The binder covered a surface of a bacterial phosphoesterase made mostly of loops, where arginines, lysines and histidines lay among asparagines and a few hydrophobic side chains. All structures and effects described here were predicted by a structural model and, though plausible, were not verified by measurement.

Target sequence: MKIGIISDTHGLLRPEAIAALEGCEHIVHAGDIGSAEIVEQLKSIAPLHIVRGNNDMGATWADTLPDHLRFKLNGWQVLLVHDIADVPALLEEPSSDPVRLVVTGHSHKPCIEWRGERLYLNPGSAGRRRFKLPVTLALLDVQPASLESQLVQLLD

Starting binder, an 86-residue miniprotein: MTIEEQMVEEYFAKNFDEVFGKLVKEYDTPEERRKGLLEHVKREMADLDVSYGLTPYEEKEAKEYVNVALRLLKKSHGEFYRRKFQ

Predicted complex (target, then binder):
Amino acid sequence: MKIGIISDTHGLLRPEAIAALEGCEHIVHAGDIGSAEIVEQLKSIAPLHIVRGNNDMGATWADTLPDHLRFKLNGWQVLLVHDIADVPALLEEPSSDPVRLVVTGHSHKPCIEWRGERLYLNPGSAGRRRFKLPVTLALLDVQPASLESQLVQLLD
Amino acid sequence: MTIEEQMVEEYFAKNFDEVFGKLVKEYDTPEERRKGLLEHVKREMADLDVSYGLTPYEEKEAKEYVNVALRLLKKSHGEFYRRKFQ
Repeated sequence: MKIGIISDTHGLLRPEAIAALEGCEHIVHAGDIGSAEIVEQLKSIAPLHIVRGNNDMGATWADTLPDHLRFKLNGWQVLLVHDIADVPALLEEPSSDPVRLVVTGHSHKPCIEWRGERLYLNPGSAGRRRFKLPVTLALLDVQPASLESQLVQLLD
Repeated sequence: MTIEEQMVEEYFAKNFDEVFGKLVKEYDTPEERRKGLLEHVKREMADLDVSYGLTPYEEKEAKEYVNVALRLLKKSHGEFYRRKFQ
């Protein structure tokens, strides 16, 4: 199962990001989306799992979007939230199905880190270049017994 | 310090002369240099290819990032901070 993980588009969905997401079975957006058009563009590519970031607050098109989301990708329980600072409180909620993948954004700094049996993934920002950070997204290969990830640079 | 603040701190450390050195050359007073620092941070948060300003949240973030820069400067270059930015 091929999954696209994108975040912090801030109103700019780059053609390079669209090309990288083609053929994904699901798309995950970790917030700071920036426009309703980006939501519709991503939905046209694949089933979309999406949360708001702080920069989406107050926009009427974002009022129906959640602040955090739990869902499954090929048997893996996923927690999606924009700010990693919120993760400890969200992990304390009772659940019979432990979270195995945490997807966040906000920092614009790409990170892929295993902490025990849980993967923490920030795809970086796919939108504007800030503070000379790379412009990236992540691709996941999610199998029932394995999860492999890679960062994709969108700009040179 | 948050992961976000660490990222901003690393930026200022790597670009020290381009940012702080330039502000000292361009401005005569600490107040002007602090304002120039804020404008530099705002430019690093904005995408010049997209014609829009910062959101209210991003304006708040910019001020927080200036504080990260000044804390780095105070800790790593205290005499320079006191003379040029305080």

At the start, the binder's first helix ran past target I84, H106 and K109 and on to K132. Its second helix and the following loop met the target stretch from R128 to F131, while its third helix reached target H10, N54, N55 and R130.

For the design with T to N at position 55, binding to the target probably deteriorated. Binder T55, in the loop before the third helix, had formed a hydrogen bond with target N55. Asparagine can also form hydrogen bonds, but its polar group lies farther from the backbone and may have fitted less well. The variant could not be placed reliably on the target, and the starting design remained the current lead.

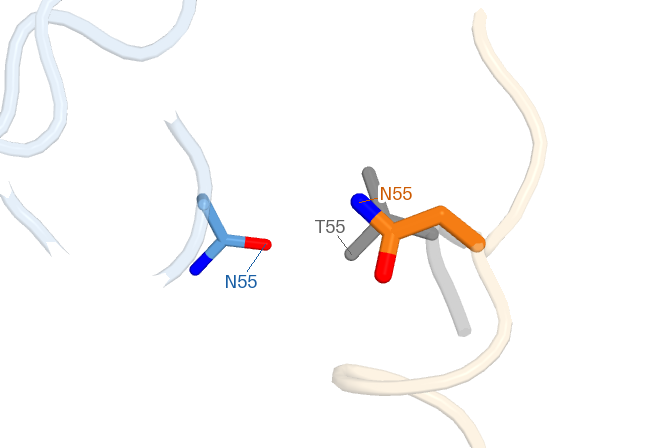
T to N at position 55 near target N55, overlaid on the earlier pose, with the old side chain gray, the new one orange and the target blue. Throughout, dashed lines are the polar contacts of just the one model drawn; a bond that most other predictions lack is treated as absent in the text.

Y to E at position 11, together with E to Y at position 58, produced weaker predicted binding. Binder Y11, in the first helix, had rested against target F131 and K132. Binder E58, in the third, had hydrogen-bonded to target H10, touched N55 and formed salt bridges with R128 and R130. The new contacts were uncertain. Either putting a charge beside the phenylalanine or removing one from the arginines could have done the harm.

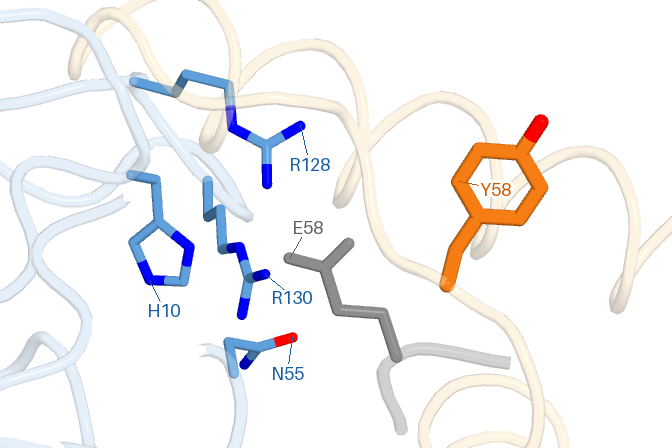
E to Y at position 58, overlaid on the earlier pose, with target H10, N55, R128 and R130.

Relative to the current lead, E to N at position 61 seemed to disfavor the modelled complex. Binder E61, in the third helix, had formed a salt bridge with target R130. No dependable arrangement emerged for the variant, but a shorter, neutral asparagine could not have kept that charge pairing, which plausibly explained the loss.

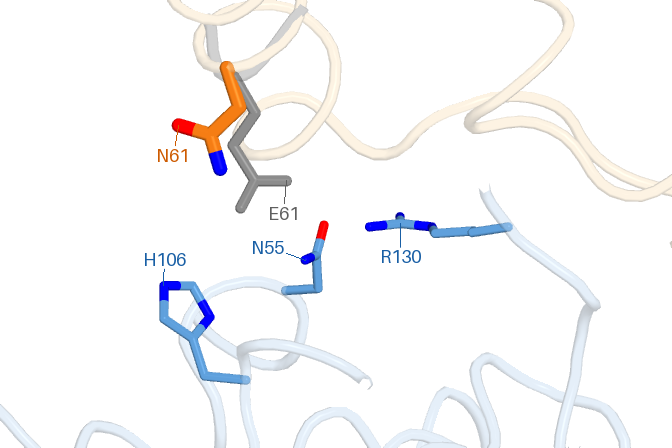
E to N at position 61, overlaid on the earlier pose, with target N55, H106 and R130.

With M to V at position 45, predicted affinity for the target decreased. In the second helix, binder M45 had lain against target R130 and F131 and made a backbone hydrogen bond to R128. Where valine would sit was unresolved. It is shorter than methionine and branches close to the backbone, so it may have lacked the reach or suited the helix poorly.

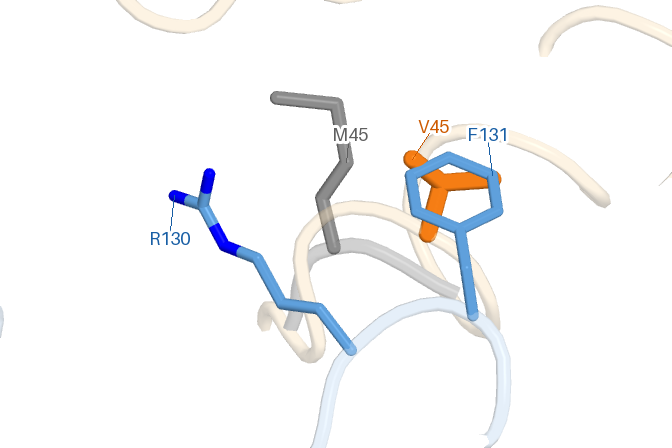
M to V at position 45, overlaid on the earlier pose, with target R130 and F131.

For the design with E to D at both positions 58 and 61, predicted binding deteriorated sharply. Both binder glutamates had paired with target R130, and E58 had also reached H10, N55 and R128. Aspartate keeps the charge on a side chain one carbon shorter, so the result suggested that negative charge alone was not enough. The variant had no reliable placement, and the two mutations' shares could not be separated.

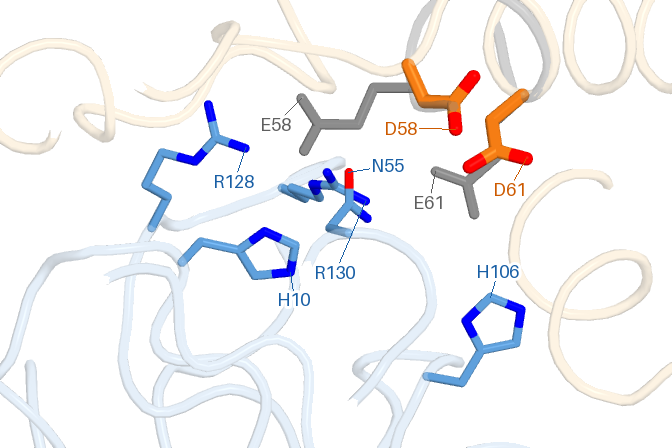
E to D at positions 58 and 61, overlaid on the earlier pose, with target H10, N55, H106, R128 and R130.

What E to R at position 4 and M to I at position 45 produced was weaker computed binding. Binder E4, in the first helix, had hydrogen-bonded to target H106 and touched S107, while binder M45 had covered target R130 and F131. Neither replacement could be located with confidence. Arginine may have been unwelcome on this already basic surface, and isoleucine shares valine's branching, so either could have been responsible.

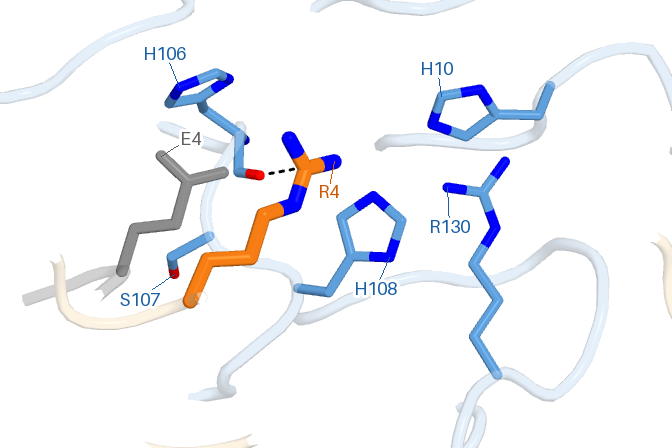
E to R at position 4, with target H10, H106, S107, H108 and R130.

Compared with the current lead, E to Y at both positions 4 and 18 seemed to strongly disfavor the predicted complex. These first-helix glutamates had supplied a hydrogen bond to target H106 and a salt bridge to target K132, respectively. The tyrosines' contacts remained unknown. Lost negative charge or added bulk at either site could have accounted for the decline.

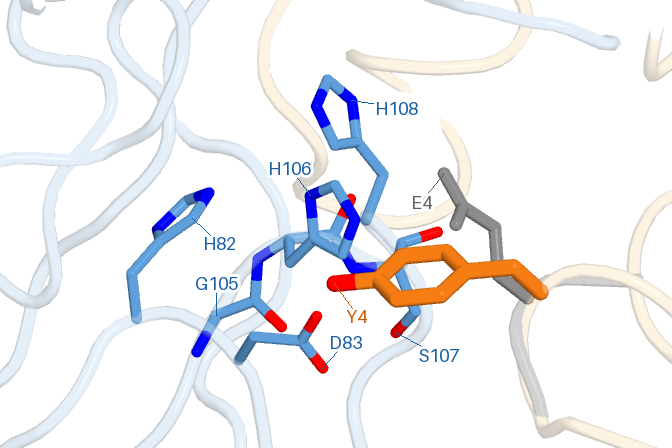
E to Y at position 4, overlaid on the earlier pose, with target H82, D83, G105, H106, S107 and H108.

With V to L at position 41 and D to R at position 47, affinity was expected to decrease. Binder V41, in the second helix, had only grazed target F131. Binder D47, in the loop, had formed a salt bridge with target R14 and leaned on R128. Repulsion between arginines was a reasonable explanation, although no trustworthy complex showed it and the larger leucine could also have contributed. The starting design was still the current lead.

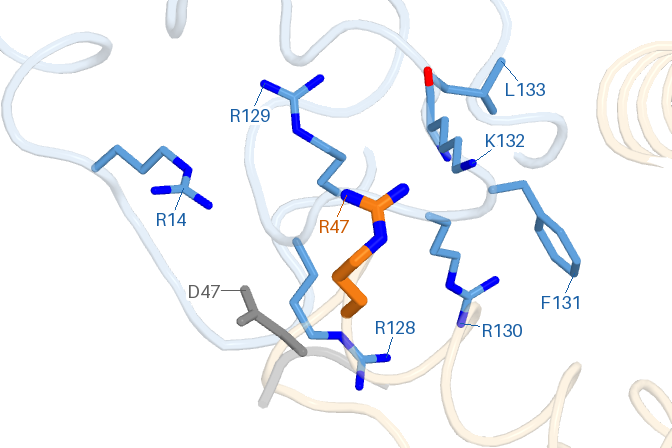
D to R at position 47, overlaid on the earlier pose, with target R14 and R128 through L133.

For the design with I to E at position 3 and M to V at position 7, predicted binding improved greatly. Both sites lay in the first helix. Binder I3 had touched target I84, and E3 kept that contact while also reaching S107. Binder M7 had sat against target F131 and L133, whereas V7 sat against K109 and L133. Farther along, binder N15 gained packing against target K132. The smaller valine may have let the helix settle better, and the added acid may have suited the basic surface, but neither was tried alone. This design became the current lead, and both mutations were carried forward.

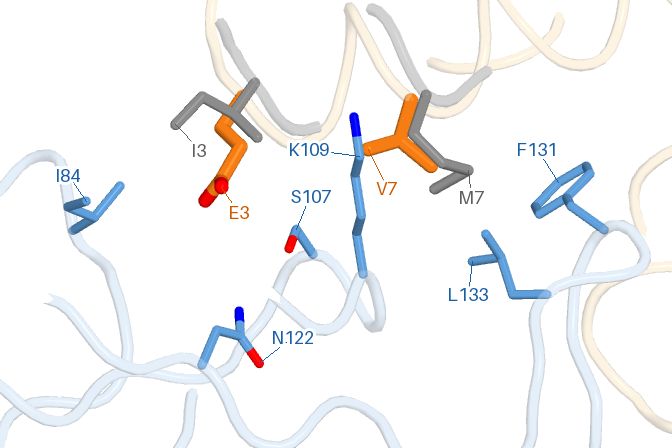
I to E at position 3 and M to V at position 7, with target I84, S107, K109, N122, F131 and L133.

E to Q at position 58 produced much weaker modelled binding. In the current lead, binder E58 had a hydrogen bond to target H10 and salt bridges to R128 and R130. Glutamine has nearly the same size and can still form hydrogen bonds, but carries no charge. Although its contacts were unresolved, this single mutation pointed to the charge as important here.

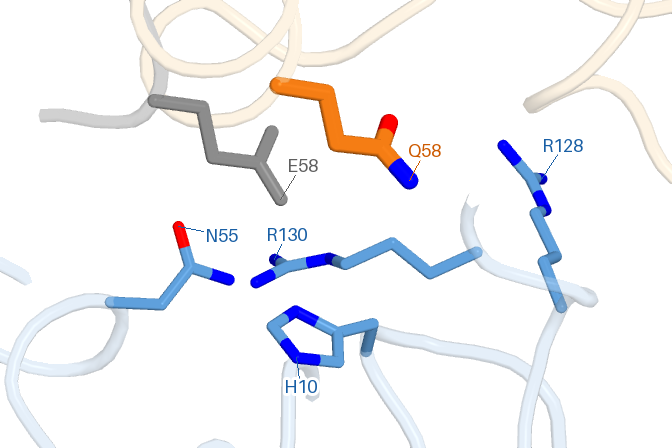
E to Q at position 58, with target H10, N55, R128 and R130.

Relative to the current lead, Y to L at position 11 seemed to heavily disfavor complex formation in the prediction. Binder Y11 had lain against target F131 and K132, and the leucine variant found no convincing position. A flat aromatic ring can cover both a phenylalanine and the carbon chain of a lysine, which the smaller leucine perhaps could not do despite being hydrophobic.

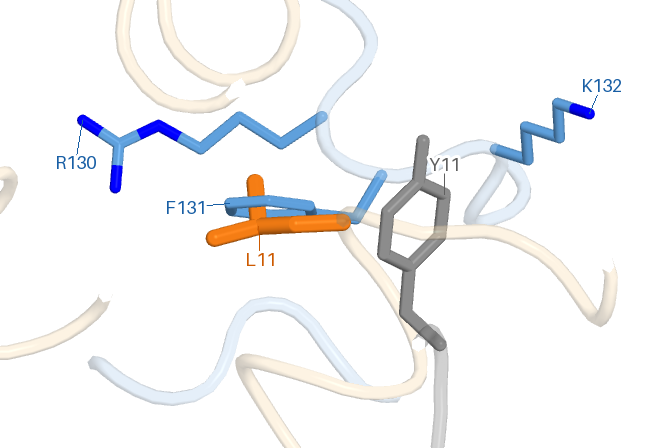
Y to L at position 11, overlaid on the earlier pose, with target R130, F131 and K132.

With T to N at position 55 and Y to M at position 57, computed affinity fell steeply. Binder T55 had hydrogen-bonded to target N55. Binder Y57, in the third helix, had hydrogen-bonded to target N54 and rested on both asparagines. Methionine offers neither the ring nor the hydroxyl, and the new geometry was uncertain. The mutation at position 55 had already been unfavorable in the starting design, so methionine could not be assigned the whole loss.

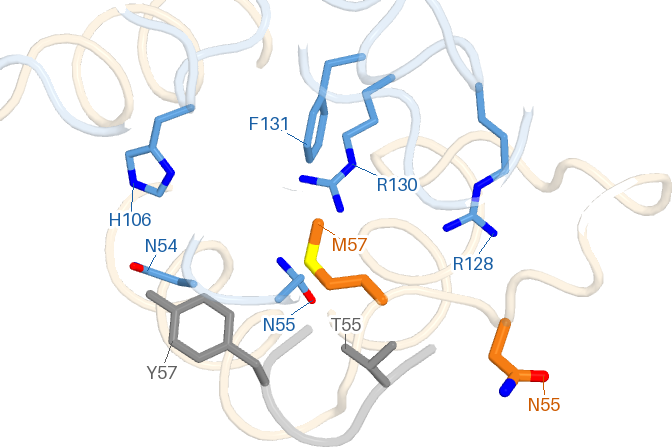
T to N at position 55 and Y to M at position 57, overlaid on the earlier pose, with target residues including N54, N55 and R130.

For the design with E to L at position 3 and E to M at position 18, binding was predicted to deteriorate severely. Binder E3 had touched target I84 and S107, and binder E18 had paired with target K132. The variant's contacts could not be established. Losing the salt bridge was one possible cause, and the reduced negative charge of the first helix was another.

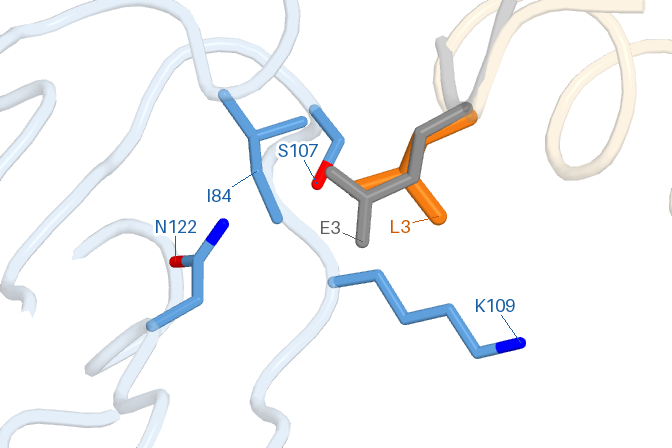
E to L at position 3, overlaid on the earlier pose, with target I84, S107, K109 and N122.

What L to G at position 48 produced was much tighter predicted binding. Neither residue at this binder loop position kept a steady contact with the target, but neighboring binder D49 gained a salt bridge with target R128. Meanwhile, binder E44 lost its backbone-to-backbone hydrogen bond with target F131, and binder Y57 lost its hydrogen bond with target N54. Glycine allows backbone shapes that leucine resists and may have let the loop turn D49 toward the arginine, though the contacts alone did not explain so large a gain. This design became the current lead, carrying G48 along with E3 and V7.

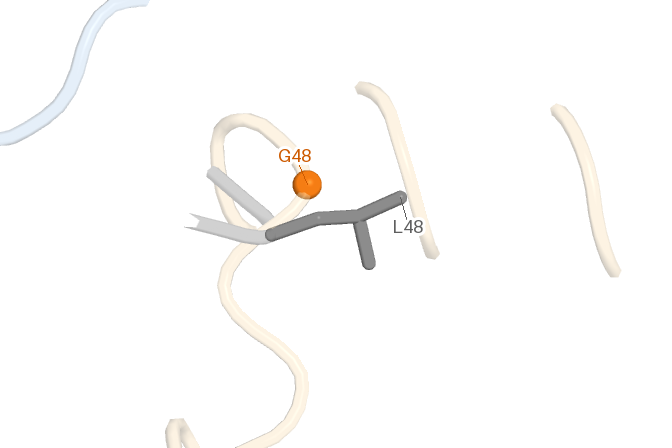
L to G at position 48, with no target residue near enough to be drawn.

Against the current lead, E to R at position 58 seemed to strongly disfavor the computed complex. Binder E58 had hydrogen-bonded to target H10, touched N55 and paired with R130. The arginine could not be positioned reliably, but reversing the charge presumably replaced attraction to target R130 with repulsion, consistent with the earlier result for glutamine.

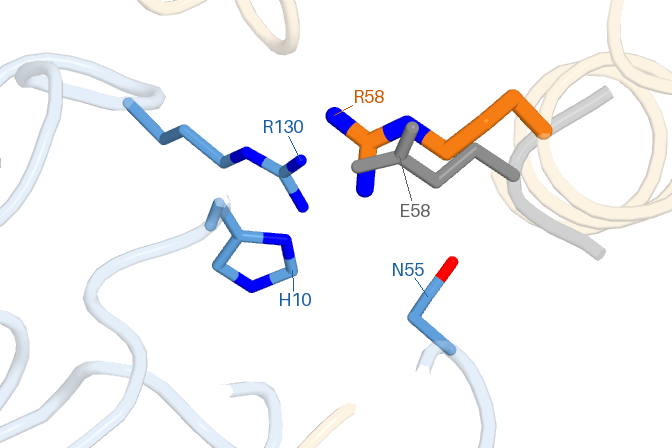
E to R at position 58, overlaid on the earlier pose, with target H10, N55 and R130.

With E to R at position 64, predicted affinity stayed about the same. This third-helix position made no lasting contact with the target before or after the mutation, which probably explained why it tolerated a charge reversal. The mutation was not carried forward.

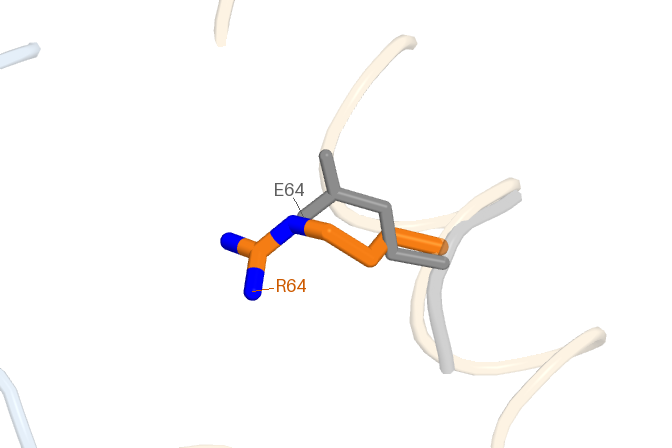
E to R at position 64, with no target residue near enough to be drawn.

The best design overall combined I to E at position 3, M to V at position 7 and L to G at position 48. It was predicted to bind far better than the starting design, and its interface was modelled with confidence.

Its sequence: MTEEEQVVEEYFAKNFDEVFGKLVKEYDTPEERRKGLLEHVKREMADGDVSYGLTPYEEKEAKEYVNVALRLLKKSHGEFYRRKFQ

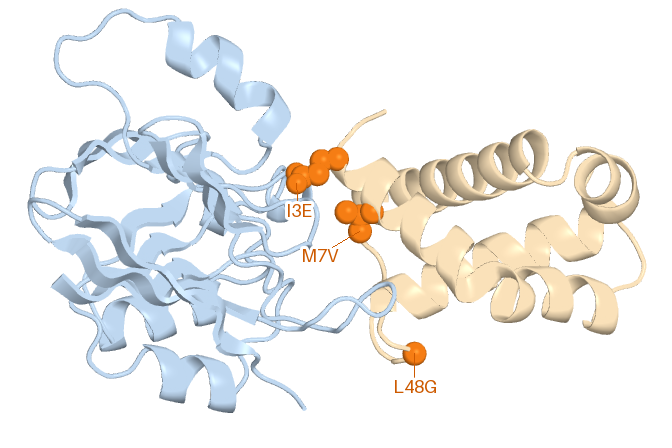
The whole final complex, with the target pale blue, the binder pale orange and the side chains that differ from the start as orange spheres.

The predictions favored a binder that met this target's basic residues with well-placed acids. The clearest case was glutamate at binder position 58, facing target H10 and R130, where both a neutral and a positive replacement fared much worse. In the best design, binder E10, E18 and D49 paired with target K109, K132 and R128, respectively, and binder E4 hydrogen-bonded to target H106. Glutamate was also preferred to asparagine at binder position 61, although its salt bridge was absent from the final interface.

Around target F131, the predictions favored an aromatic ring at binder position 11 and a long, unbranched methionine at 45, with binder V8, E44 and Y65 completing the packing. Binder T55 and Y57 met the target's asparagines. An acid at binder position 3 and a small hydrophobic residue at 7 were favored as a pair, as was glycine by itself at loop position 48. The changes to avoid, on this computed evidence, were neutralizing, reversing or shortening the interface acids, trading Y11 or M45 for smaller or branched aliphatic residues, and replacing T55 with asparagine.